An arginine on a helix of the target, with a glutamate right beside it, was the most distinctive feature of this site. The target was a ChsH2 C-terminal OB-fold domain-containing protein from Actinomycetes, possibly just one domain of it, and the binder was an antibody Fv. All structures and binding effects described here came from computational prediction, not from experiments.

Target sequence: MSFLEPEPTPATAPFWEGVREGVLRLQRGRTTGRCFFYPRPHSPFDPDEEVEWFDASGRATLVSYIINHRPLPDVDVLSPIIALVRLEEGPTLMTNIVDVEPDPAHLALDMPLQVVFRAAGDAVLPVFTPAFTPTTSGASAGEVRA

Starting Fv: VH: EVQLVESGGGLIQPGGSLRLSCAASGLSVSRRAMSWVRQAPGKGLEWVSVIFKSGSTNYADSVKGRFTISRDNSKNTLYLQMNSLRAEDTAVYYCARGLLGFLSWGQGTLVTVSS VL: DIQMTQSPSSLSASVGDRVTITCQASQDVSKLLNWYQQKPGKAPKLLIYDASKLETGVPSRFSGSGSGTDFTFTISSLQPEDIATYYCQQSYNFLYTFGQGTRLEIK

Binder residues are marked HC (heavy chain) or LC (light chain), numbered sequentially along each chain; unmarked residues are the target's. In the starting model, the arginine, R20, formed a salt bridge with LC E55, and its neighbour E21 paired with HC R32 and HC R97. Each round was compared with the parent sequence, the best design up to that point.

## Round 1: HC S54L/R97N

HC S54, in CDR-H2, only grazed Q114 and V115, while HC R97, in CDR-H3, held a salt bridge to E21. With HC S54L/R97N, predicted binding appeared diminished, and the parent was kept. The variant could not be placed reliably on the target. Asparagine cannot replace arginine's charge, which was a plausible cost, but the two mutations could not be judged separately.

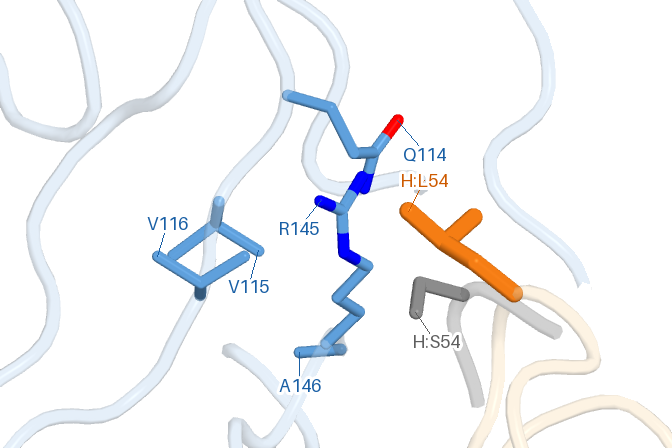
HC S54L is shown near Q114, V115 and V116, with the old side chain gray, the new one orange and target residues blue. The close-ups each come from a single predicted structure, whose polar contacts are dashed; the text follows the consensus of the predictions, so the two can differ.

## Round 2: HC L100Q

HC L100, in CDR-H3, lay against V19, R20 and V124 and shared a backbone hydrogen bond with R20. The predicted binding call for HC L100Q was a loss, so the mutation was dropped. No dependable bound structure emerged. A polar amide was probably a poor partner for two valines and the hydrocarbon stem of an arginine.

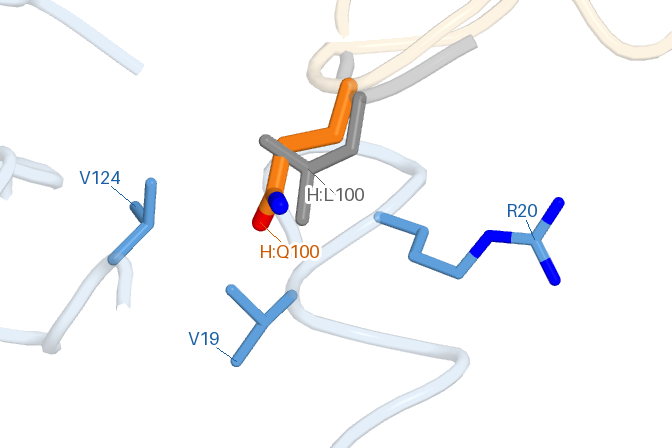
HC L100Q is shown with V19, R20 and V124.

## Round 3: HC L100V

HC L100V shortened the same leucine that rested on V19, R20 and V124. This variant was predicted to perform better than the parent sequence and replaced it. Valine gave up V19 but kept the other contacts, including the backbone bond to R20. The pose shifted, and LC L32 reached A119. A smaller side chain that was still nonpolar may have let the Fv settle more comfortably.

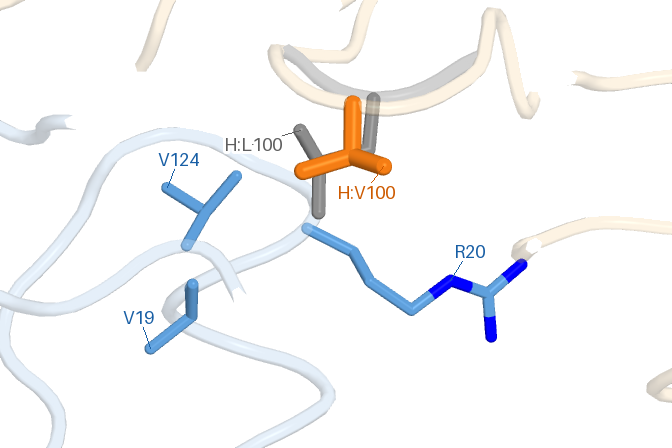
HC L100V is shown with V19, R20 and V124.

## Round 4: HC K53Q

HC K53, in CDR-H2, hydrogen-bonded to the backbone of A56 and S57. With HC K53Q, predicted binding appeared greatly enhanced, and the mutation was carried forward. Glutamine kept those bonds, added one to the backbone of L24 and leaned on V23. HC S54 also settled against Q114, although LC L32 left A119. The neutral amide, which can both donate and accept hydrogen bonds, probably suited this partly nonpolar spot better than a charge did.

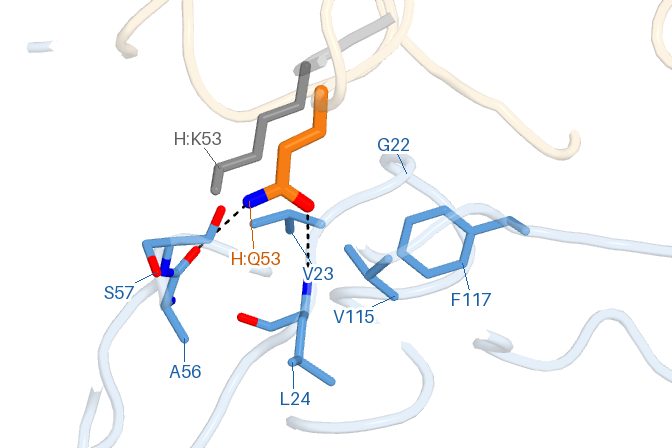
HC K53Q is shown with V23, L24, A56 and S57.

## Round 5: HC A33L

HC A33, in CDR-H1, was joined to E21 by a hydrogen bond between their backbones. The computed call for HC A33L was a large loss, and alanine stayed. Leucine touched G22, but the backbone bond vanished, as did the bond from HC R31 to D55 and the packing of LC F94 on V124. The extra bulk seemed to hold the loop too far away for main chains to pair.

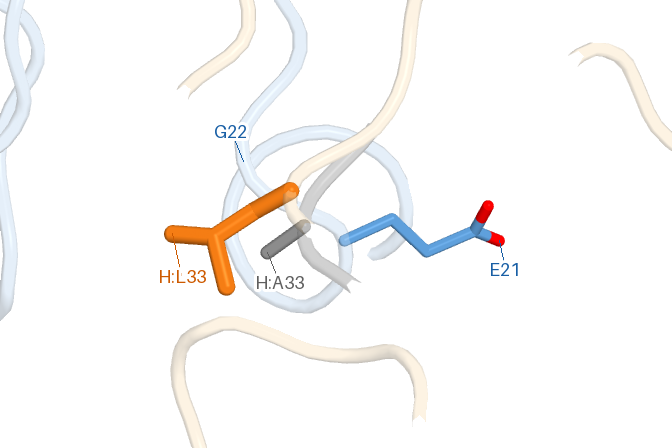
HC A33L is shown with E21 and G22.

## Round 6: LC Y49W

LC Y49, a framework residue, lay against R20. The LC Y49W variant was predicted to perform on par with the parent sequence and was not adopted in this round. Tryptophan also rested on R20, while LC K31 lost touch with D122. Aromatic faces pair well with arginine, and either ring apparently served.

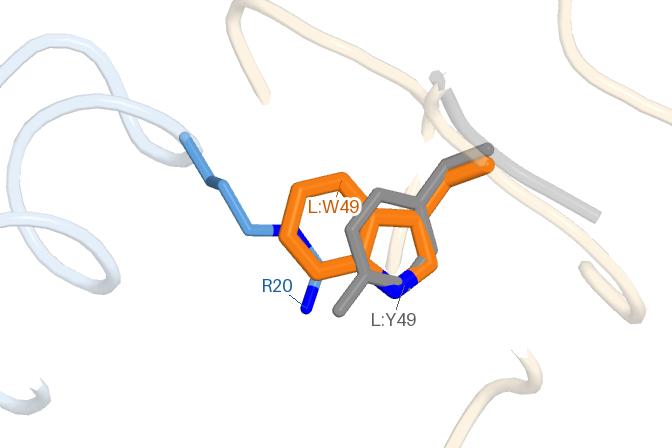
LC Y49W is shown with R20.

## Round 7: HC L99P

HC L99, in CDR-H3, made a backbone hydrogen bond with R20 and nestled against G22 and F117. With HC L99P, modelled binding appeared sharply diminished, and the parent stood. The prediction offered no trustworthy complex. Proline lacks a backbone NH, restricts loop shape and has less reach than leucine, so it could have disturbed both the bond and the packing.

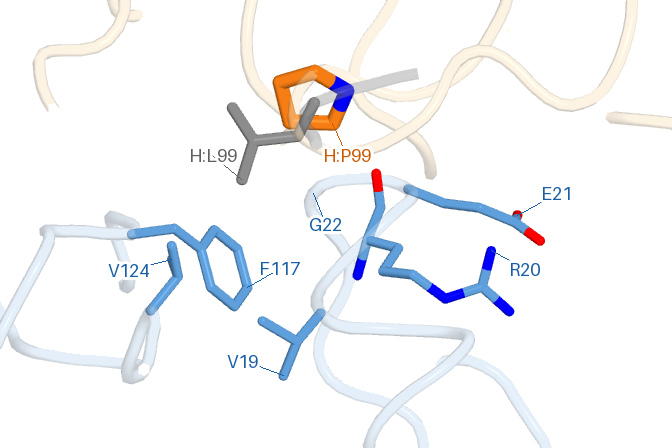
HC L99P is shown with R20, G22 and F117.

## Round 8: HC L99V, LC Y49L

This round changed both HC L99, the partner of R20, G22 and F117, and LC Y49, the ring beside R20. The predicted call for HC L99V/LC Y49L was a large loss, and neither mutation was kept. The binding arrangement was left uncertain. Valine may have fallen short of F117, or R20 may have missed its aromatic neighbour; the pair did not reveal which.

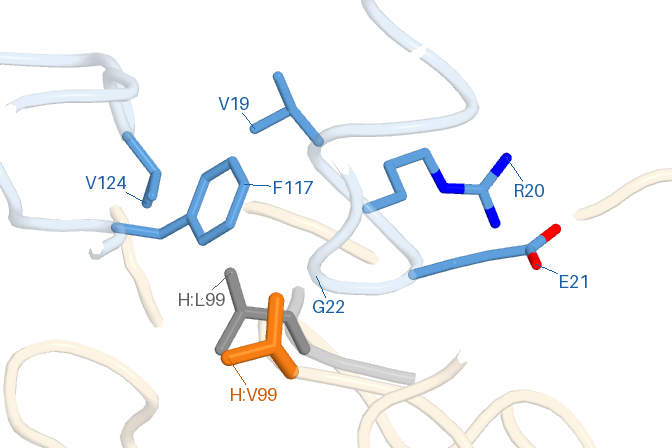
HC L99V is shown with R20, G22 and F117.

## Round 9: HC G98L

HC G98, in CDR-H3, made only glancing contact with R20 and E21. The HC G98L variant was predicted to perform far worse than the parent sequence and was set aside. It had no well-defined placement on the target. Glycine probably provided clearance beside the helix, or a backbone turn that leucine could not adopt. A residue with little contact could evidently still matter.

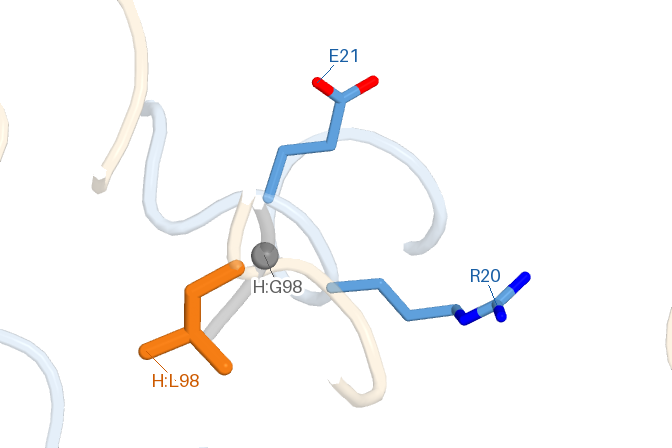
HC G98L is shown on the parent's pose with R20 and E21.

## Round 10: HC L99R

HC L99R put a long, charged side chain where leucine had met G22 and F117 and bonded to the backbone of R20. In its presence, predicted binding appeared much weaker, so leucine remained. No credible complex was obtained. Together with the proline and valine variants, this suggested that the spot called for both leucine's shape and its nonpolar character.

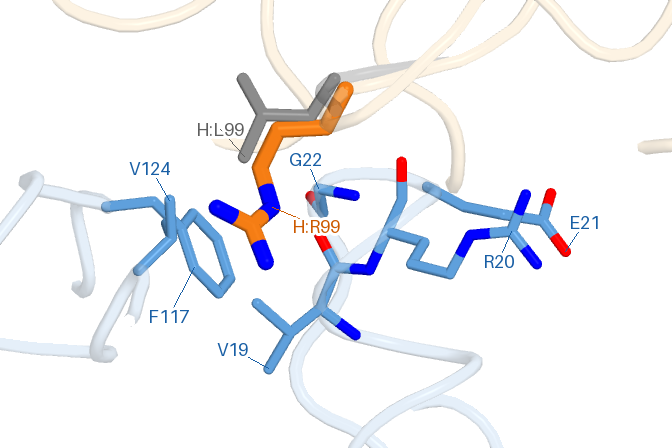
HC L99R is shown on the parent's pose with R20, G22 and F117.

## Round 11: HC S54N

In the parent, HC S54 rested against Q114. The computed binding call for HC S54N was essentially no change, and serine was retained. Asparagine made the same contact and added nothing, suggesting that either small polar residue sufficed.

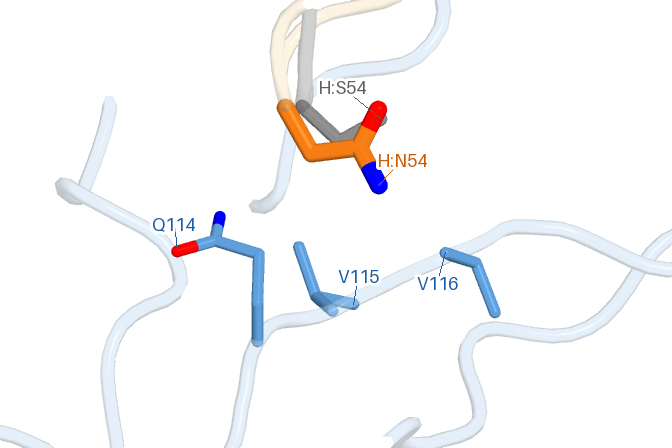
HC S54N is shown with Q114, V115 and V116.

## Round 12: HC Q53L, LC Y49W

HC Q53 touched V23 and bonded to the backbone of L24, A56 and S57, while LC Y49 flanked R20. The HC Q53L/LC Y49W variant was predicted to outperform the parent sequence, and both mutations were carried forward. Leucine gave up the hydrogen bonds and packed between V23 and V115, tryptophan stayed on R20, and HC R32 traded packing on E21 for V23. Since LC Y49W alone had been neutral on this parent, the gain most likely came from leucine covering the valines.

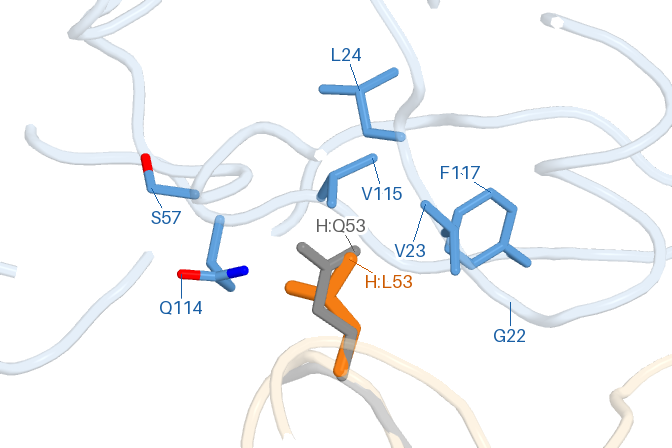
HC Q53L is shown with V23, L24, S57 and V115.

## Round 13: HC A33R

HC A33R enlarged the alanine whose backbone paired with that of E21. With this mutation, predicted binding appeared severely diminished, and it was discarded. The Fv could not be positioned with any certainty. Although arginine complemented the charge of E21, there was apparently no room for it, just as with leucine.

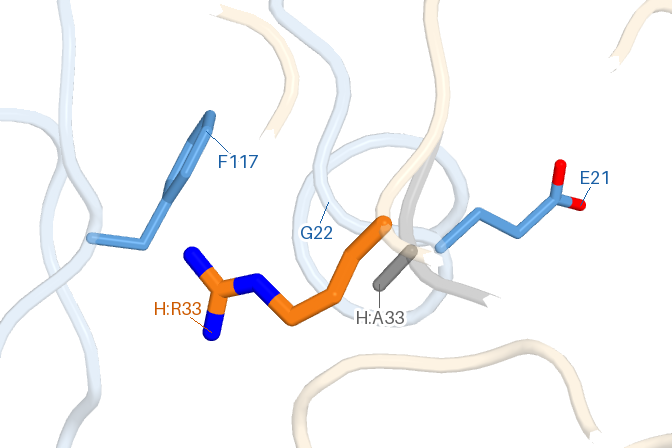
HC A33R is shown with E21, G22 and F117.

## Round 14: HC V100Y

HC V100 sat against R20 and V124 and held a backbone bond to R20. The predicted call for HC V100Y was a large loss, so valine stayed. Tyrosine kept the bond and the V124 contact but no longer packed on R20. LC L32 lost V124, LC S30 lost G121 and HC L53 lost V23, despite new LC contacts with E143 and R145 near the target's C-terminus. The ring was probably too large and displaced its neighbours.

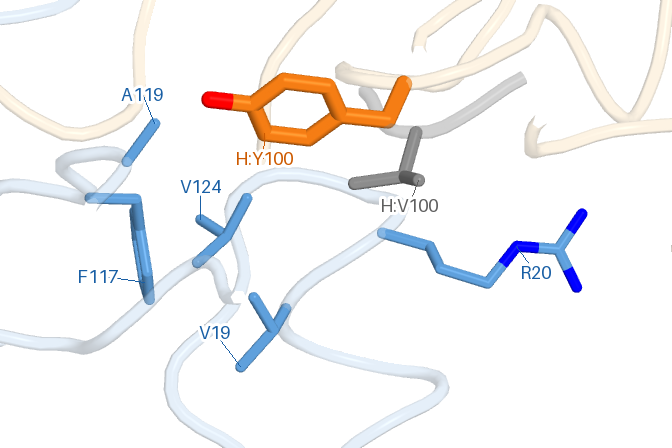
HC V100Y is shown with V19, R20 and V124.

## Round 15: HC R31T

HC R31, in CDR-H1, bonded to the backbone of D55 and lay along A56 and S57, close to the like charge of R59. The HC R31T variant was predicted to perform about as well as the parent sequence, which was kept. Threonine touched and hydrogen-bonded to D55, and HC R32 and HC R97 packed on E21, but HC L53 lost V23. Relief from charge repulsion may have been offset by the packing given up.

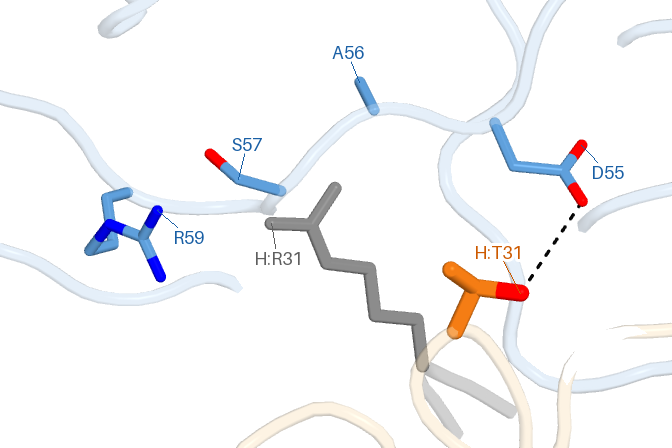
HC R31T is shown with D55, A56, S57 and R59.

## What the target wanted

The best design came from round 12 and carried HC K53L/L100V and LC Y49W. It was predicted to bind far better than the starting Fv, with a confidently modelled interface.

Final Fv: VH: EVQLVESGGGLIQPGGSLRLSCAASGLSVSRRAMSWVRQAPGKGLEWVSVIFLSGSTNYADSVKGRFTISRDNSKNTLYLQMNSLRAEDTAVYYCARGLVGFLSWGQGTLVTVSS VL: DIQMTQSPSSLSASVGDRVTITCQASQDVSKLLNWYQQKPGKAPKLLIWDASKLETGVPSRFSGSGSGTDFTFTISSLQPEDIATYYCQQSYNFLYTFGQGTRLEIK

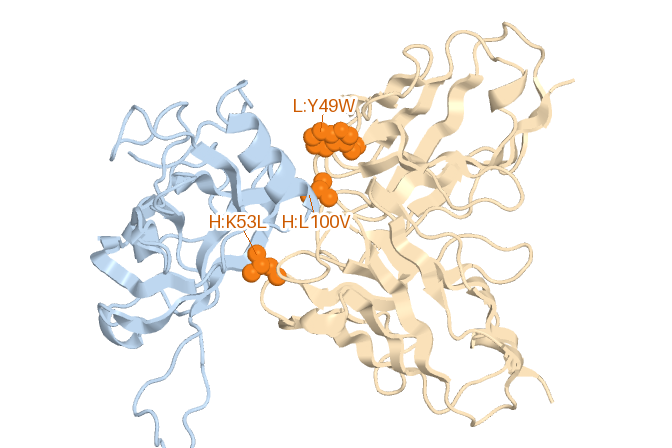
The final complex is shown with the target pale blue, the binder pale orange and the side chains that differ from the start as orange spheres.

The predictions favored a close approach to R20 and E21, with backbone hydrogen bonds from HC A33, HC L99 and HC V100. Salt bridges surrounded this core, linking HC R32 and HC R97 to E21 and LC E55 to R20, though none was tested alone. Either tyrosine or tryptophan at LC 49 suited R20.

They also favored nonpolar side chains of the right size: leucine at HC 99 against G22 and F117, valine at HC 100 against R20 and V124, and leucine at HC 53 between V23 and V115, where glutamine too had improved on lysine. HC 31 and HC 54 each tolerated a small polar replacement without predicted gain. The changes to avoid were added bulk at HC A33 or HC G98, proline or a charge at HC 99, and a polar amide or large ring at HC 100.